# Nanobody mutants against a Dabb family protein

Target, a Dabb family protein from Oscillospiraceae: MIRHIVMWKLTDEAKNSNLQGFVADLQSKFKALIGLVDGLMEIELGLTYEASDYPLVLCCKFTSKEALEGYQVHPAHLAIKDCIKKNTSARIAADYEA

Starting nanobody (numbered sequentially, not by an antibody scheme): QVQLVETGGGLVQPGGSLRLSCAASGFTGNILAMGWARQVPGKGLEWVSYIFGDGLTFYQDSVKGRFTISRDNAKSTVYLQMNSLKPEDTAVYYCATAEESRRSGIVPRSWGQGTQVTVSS

Co-folded model of the target and the binder:
Amino acid sequence: MIRHIVMWKLTDEAKNSNLQGFVADLQSKFKALIGLVDGLMEIELGLTYEASDYPLVLCCKFTSKEALEGYQVHPAHLAIKDCIKKNTSARIAADYEA
Amino acid sequence: QVQLVETGGGLVQPGGSLRLSCAASGFTGNILAMGWARQVPGKGLEWVSYIFGDGLTFYQDSVKGRFTISRDNAKSTVYLQMNSLKPEDTAVYYCATAEESRRSGIVPRSWGQGTQVTVSS
């Protein structure tokens, strides 16, 4: 099993608009990838409940490294990524075997 | 449980057009996305196009610019407009949904029975 964790800084515009609606819409899109993207088992997006430099957090579980690689280039994921890029200013990630 | 009924398949010459329709009923929760997959003869199942609940779409590279997915929210119907059809588009086309579930890691899917699209001279 592969865990894929991504965290983003949000733009000031994103923080000052309907942030809860934005996150809920993104979470719905990410959930829809289960069964669409081969080997994607779990995916969840949320906001940290306390202040953080990287408050937008994505947690994924994949069956294999190959499944994670397929996800990274999958057209459905790329479409979601464009929405995130417009609302974020920095990204960090960790991938580990569990 | 969601039930899906596909229509619009058939035989068409290369360069022709078809419009597939998929009517969905029997919802018990939110539909996260709807889309089309196809079974090309001798190959596995592949996703063609998908439309998310907020209208965001994606397309497989081989169909971009030729196929357009759309939905009619009032009728719970998704459409696939297929233009400039090629013999390689010959497949059984399946409508599918991604449904919201309370169980973590589970996204129930409903599938239609499929509609044949044949592109041949």

All structures and outcomes below were computed, and none was tested experimentally.

## L56->Q

Versus the starting design, the initial reference, L56->Q was predicted to bind worse. In CDR2, L56 had rested against target K29, A79 and C83, whereas the mutant could not be placed reliably. A polar amide probably suited this largely nonpolar helical patch poorly.

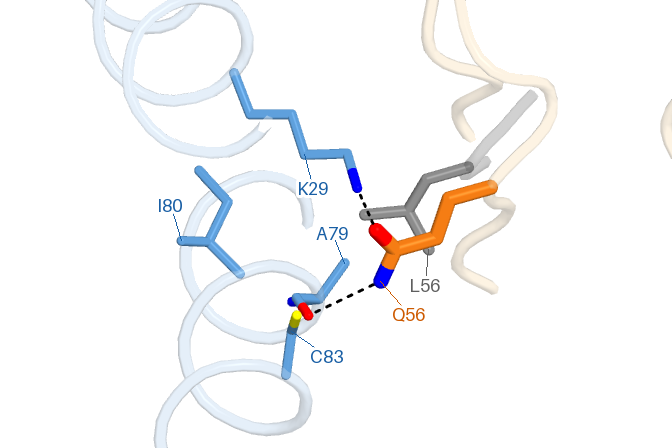
L56->Q beside target K29, A79, I80 and C83, with the old side chain gray, the new one orange and target residues blue. Only one of the repeated predictions is pictured each time, with dashes for its possible hydrogen bonds; some don't hold up in repeat predictions, and the text doesn't count them.

## P108->R

P108->R likely favored complex formation, and the mutant became the reference. Neither residue at this CDR3 position made persistent target contact, but binder Y50 gained a hydrogen bond to the target A32 backbone. The benefit was presumably indirect, perhaps through a loop less constrained without proline.

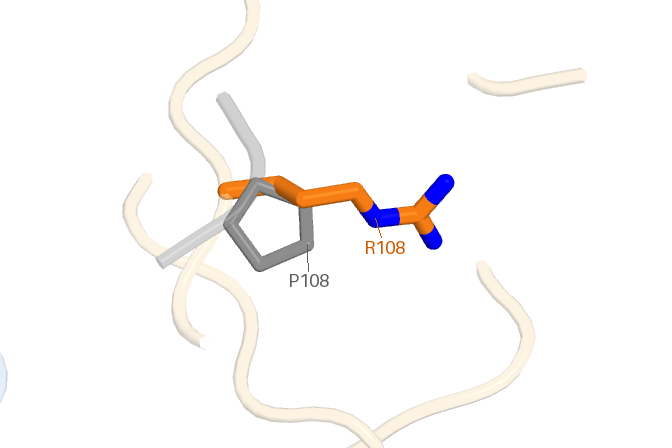
P108->R, with no target residue near enough to draw.

## L32->M and F58->M

The L32->M, F58->M mutant was predicted to bind far less tightly than the reference. L32 in CDR1 had contacted target K31 and A32, and F58 in CDR2 had covered target L36, P75 and A76. No reliable complex emerged. Flexible methionines may have fitted these surfaces poorly, but neither change was isolated.

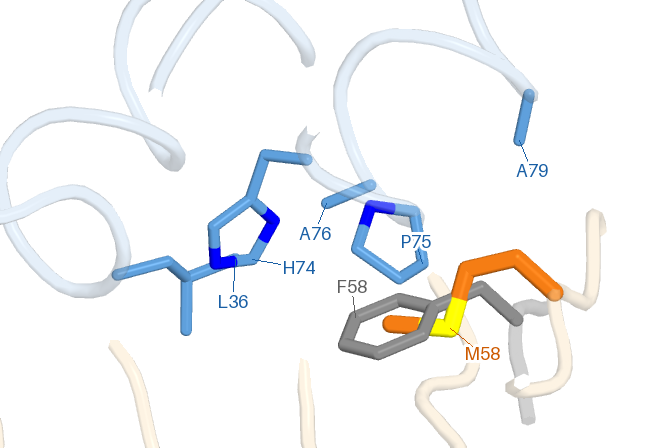
F58->M beside target L36, H74, P75, A76 and A79.

## F52->Q and R109->I

Relative to the reference, F52->Q with R109->I greatly weakened the modelled association. F52 in CDR2 had sat against target K29, A32, L33 and I80. R109 in CDR3 had hydrogen-bonded to the backbone of target A32 and I34 and touched G35 and L36. The mutant, which lacked both the ring and the arginine's donors, had no dependable binding geometry.

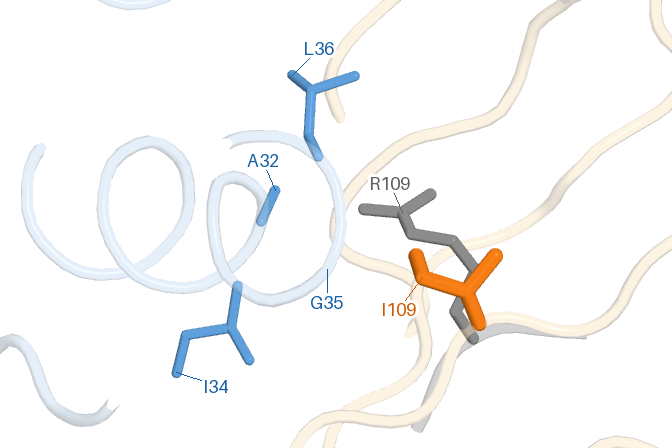
R109->I, overlaid on the earlier design's pose, beside target A32, I34, G35 and L36.

## Y50->M and F58->K

Y50->M with F58->K was far weaker than the reference in the prediction, and its placement was uncertain. Y50 in CDR2 had bonded to the target A32 backbone and touched L36. The pair removed that hydroxyl and put a charge where F58 had met nonpolar target L36, P75 and A76; either could have contributed.

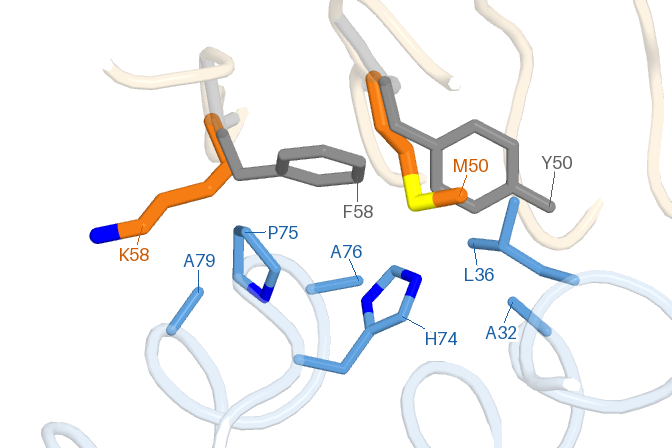
F58->K and Y50->M beside target A32, L36, H74, P75, A76 and A79.

## A98->G

One would expect the A98->G mutant to bind more weakly than the reference. The CDR3 alanine had touched target A32, whereas glycine made no lasting contact, and binder Y50 lost its hydrogen bond. Removing the methyl group may have left a gap or loosened the loop.

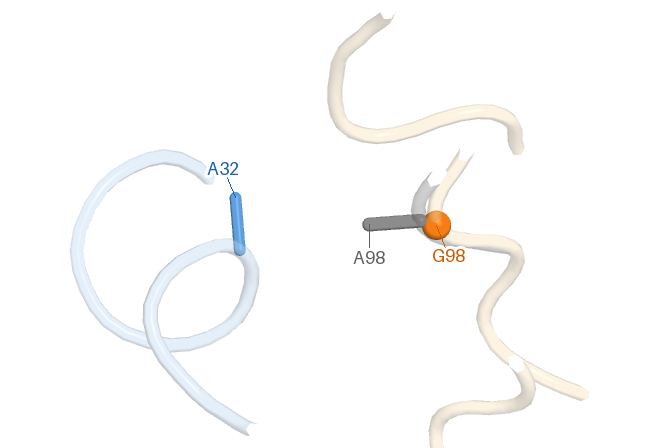
A98->G beside target A32.

## Y50->G

Versus the reference, Y50->G was predicted to bind far better, and it was carried forward. Glycine gave up both the hydrogen bond to target A32 and the contact with L36, while binder D54 came near the like-charged target D25. These contacts did not explain the gain. Possibly the tyrosine had crowded the interface.

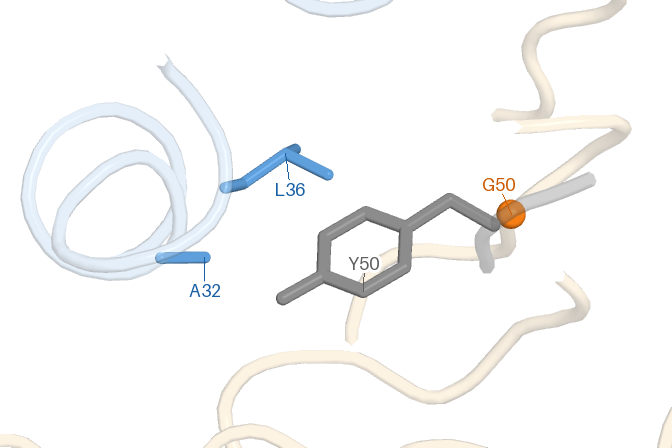
Y50->G beside target A32 and L36.

## A33->G and R109->L

A33->G with R109->L likely left complex formation about unchanged, and the reference was kept. A33 in CDR1 had only grazed target A32, and glycine lost that contact. L109 touched target G35 but could not form the arginine's backbone hydrogen bonds. Possibly in compensation, framework W47 bonded to the target L36 backbone and met H74, while binder D54 settled against target K29.

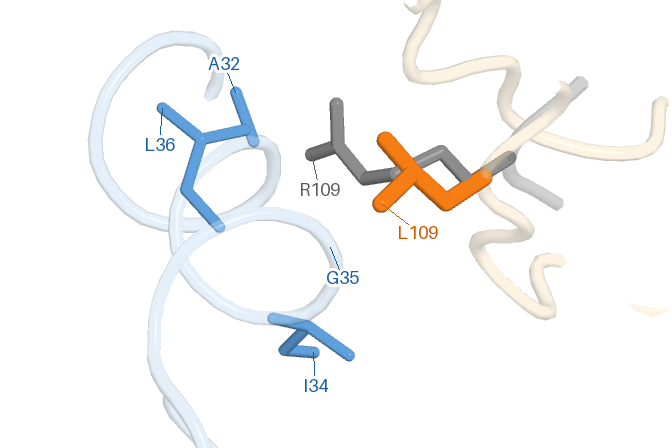
R109->L beside target A32, I34, G35 and L36.

## F52->S

The F52->S mutant was computed to bind far less tightly than the reference. The ring had lain among target K29, A32 and I80, and with serine no credible complex formed. A small polar residue probably left this hydrophobic site between helices unfilled.

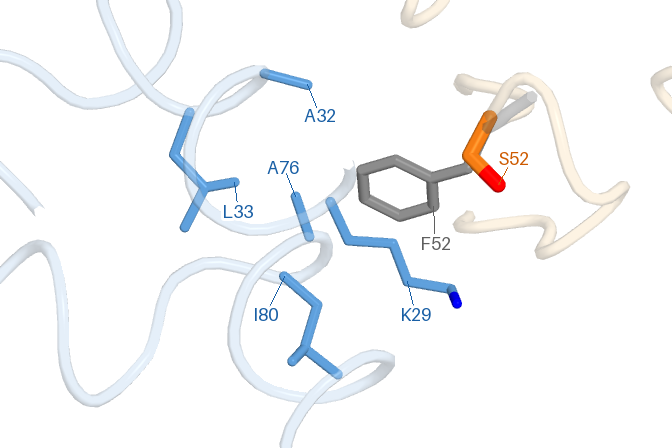
F52->S, overlaid on the earlier design's pose, beside target K29, A32, L33, A76 and I80.

## R109->F

R109->F did not appreciably alter the predicted association, so the reference stood. Phenylalanine kept the contacts with target G35 and L36 but lost the backbone hydrogen bonds. Binder W47 and D54 gained the same contacts as in the leucine mutant. Arginine therefore appeared replaceable, pointing to F52->Q as the likelier problem in the earlier pair.

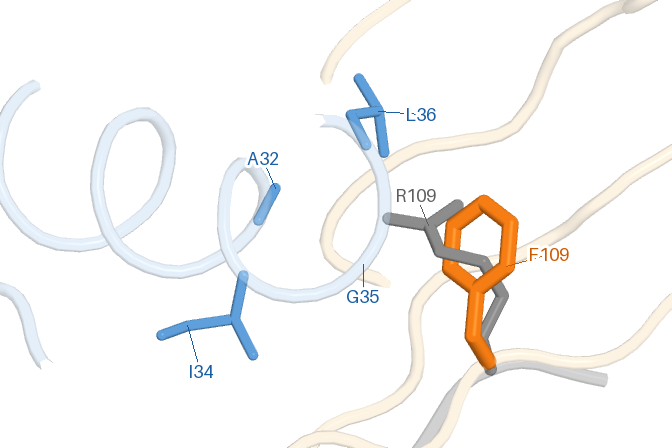
R109->F beside target A32, I34, G35 and L36.

## F58->I

F58->I was far weaker than the reference by prediction. Isoleucine retained target A76 but no longer reached L36 or P75, although binder W47 picked up P75. The shorter, branched side chain apparently could not span the surface covered by the ring.

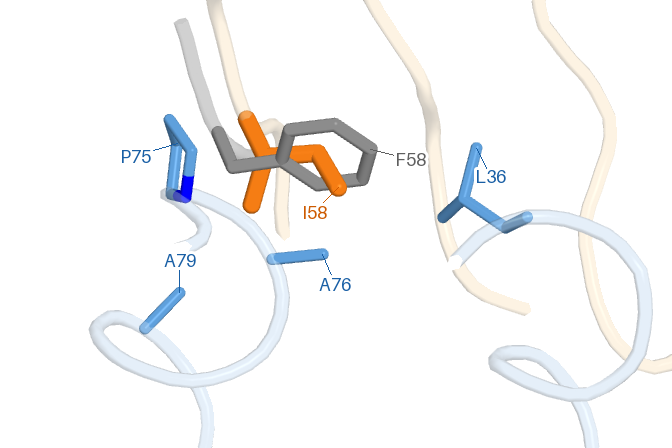
F58->I beside target L36, P75, A76 and A79.

## L32->T

One would expect the L32->T mutant to bind more weakly than the reference. Leucine had leaned on target K31 and A32, whereas threonine only brushed S28 and A32. Binder E100 also lost contact with target K31, and binder D54 left target D25. Threonine was probably too small and polar for this helix face.

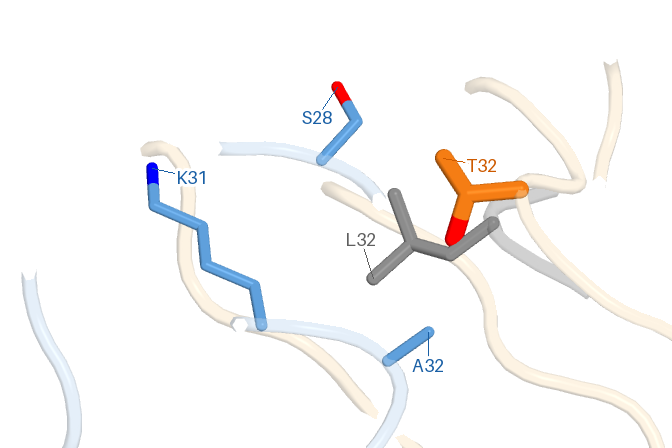
L32->T beside target S28, K31 and A32.

## F52->D and F58->W

Versus the reference, F52->D with F58->W was predicted to bind far worse. D52 formed a salt bridge with target K29 but abandoned A32 and I80. W58 kept target P75 and A76 and exchanged L36 for H74. Binder R109 moved its backbone hydrogen bonding from target A32 and I34 to L36, and binder W47 gained a bond there too. The new polar contacts seemingly could not offset the lost hydrophobic ones, though neither change was tested alone.

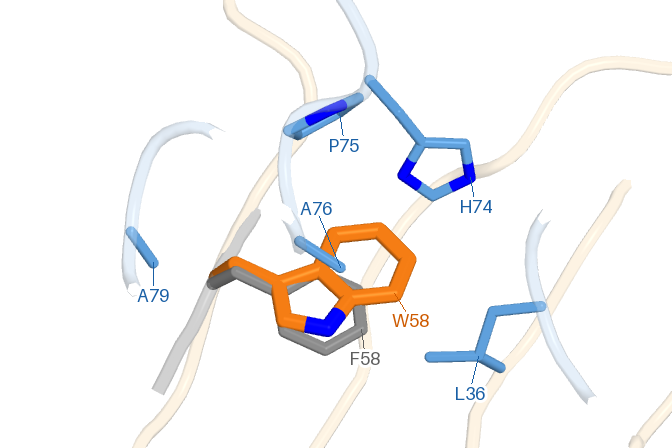
F58->W beside target L36, H74, P75, A76 and A79.

## L32->I

L32->I likely had little effect on complex formation and was not retained. Isoleucine kept target K31 and A32 and added S28. Binder E100 again lost target K31, suggesting that threonine's deficit came from its own side chain rather than from that loss.

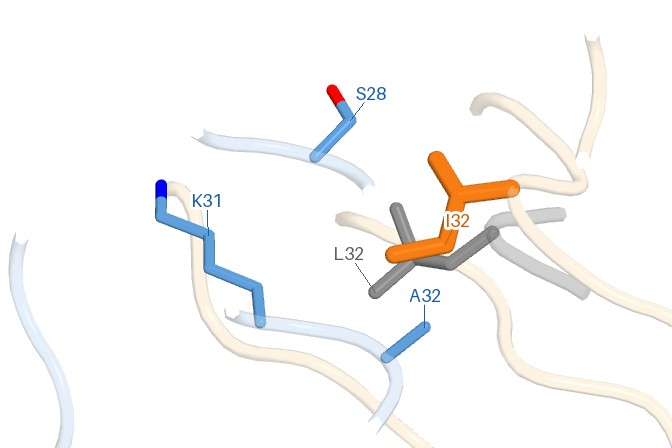
L32->I beside target S28, K31 and A32.

## F58->L

The F58->L mutant was predicted to bind far less tightly than the reference. Like isoleucine, leucine held only target A76, losing L36 and P75. Binder W47 reached target H74 and P75, while binder R109 lost its bond to target I34. Hydrophobicity alone thus seemed insufficient at position 58.

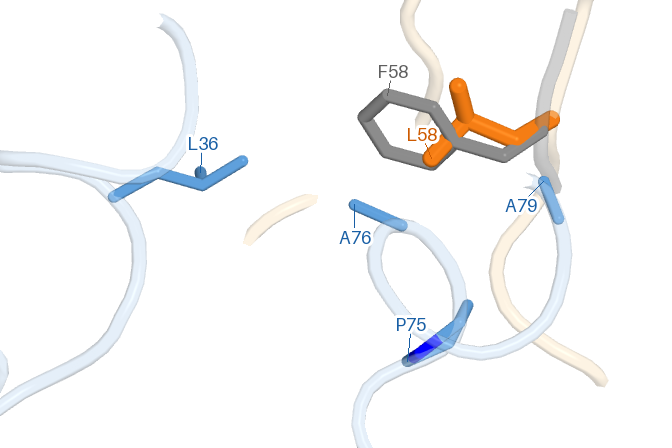
F58->L beside target L36, P75, A76 and A79.

## A33->G and G53->A

Relative to the reference, A33->G with G53->A strengthened the modelled association, and both were kept. G33 lost alanine's marginal contact with target A32, while A53 in CDR2 lightly touched target S28, which glycine had not. Binder F52 gained target L33, and binder D54 lay against target K29. CDR2 may have seated more closely, but neither change could be credited alone.

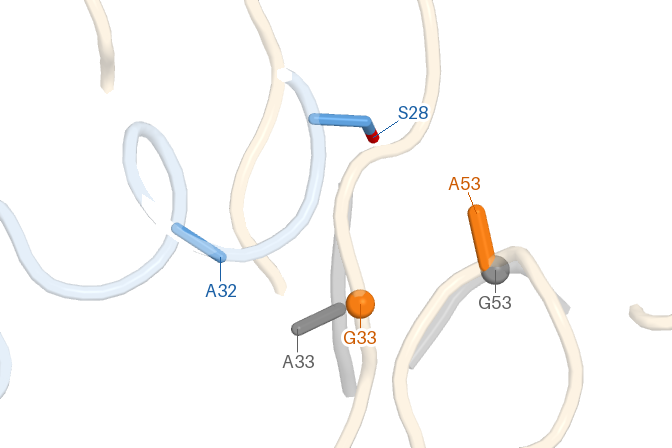
A33->G and G53->A beside target S28 and A32.

## Resulting design

The best design carried A33->G, Y50->G, G53->A and P108->R. It was predicted to bind far better than the starting nanobody, with a confidently modelled interface.

Final sequence: QVQLVETGGGLVQPGGSLRLSCAASGFTGNILGMGWARQVPGKGLEWVSGIFADGLTFYQDSVKGRFTISRDNAKSTVYLQMNSLKPEDTAVYYCATAEESRRSGIVRRSWGQGTQVTVSS

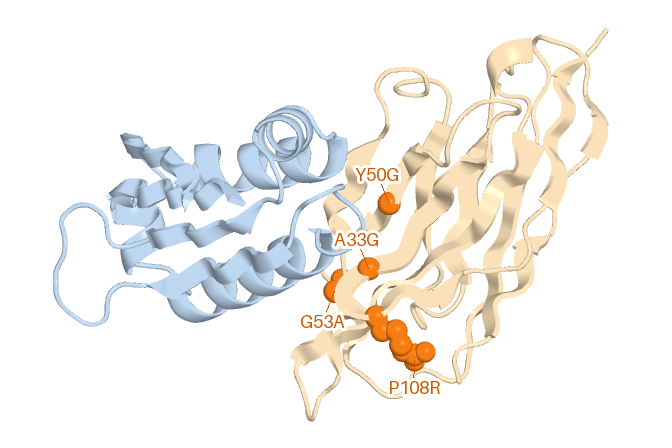
The final complex, with the target pale blue, the binder pale orange and side chains differing from the start as orange spheres.

## What the predictions favored

The predictions favored a hydrophobic CDR2 against the target's helices: F52 against target K29, A32, L33 and I80, F58 across L36, P75 and A76, and L56 against K29, A79 and C83. Binder position 32 suited leucine or isoleucine, and position 98 preferred alanine to glycine. Salt bridges from binder D54 to target K29 and from binder E100 to target K31 accompanied this core, although their value was not tested directly.

Glycine was strongly preferred to tyrosine at binder position 50, and arginine to proline at 108, though neither touched the target steadily. Position 109, facing the target's I34–L36 loop, accepted phenylalanine in place of arginine. The predictions argued against polar residues at binder positions 32, 52 and 56, and against aliphatic replacements for F58.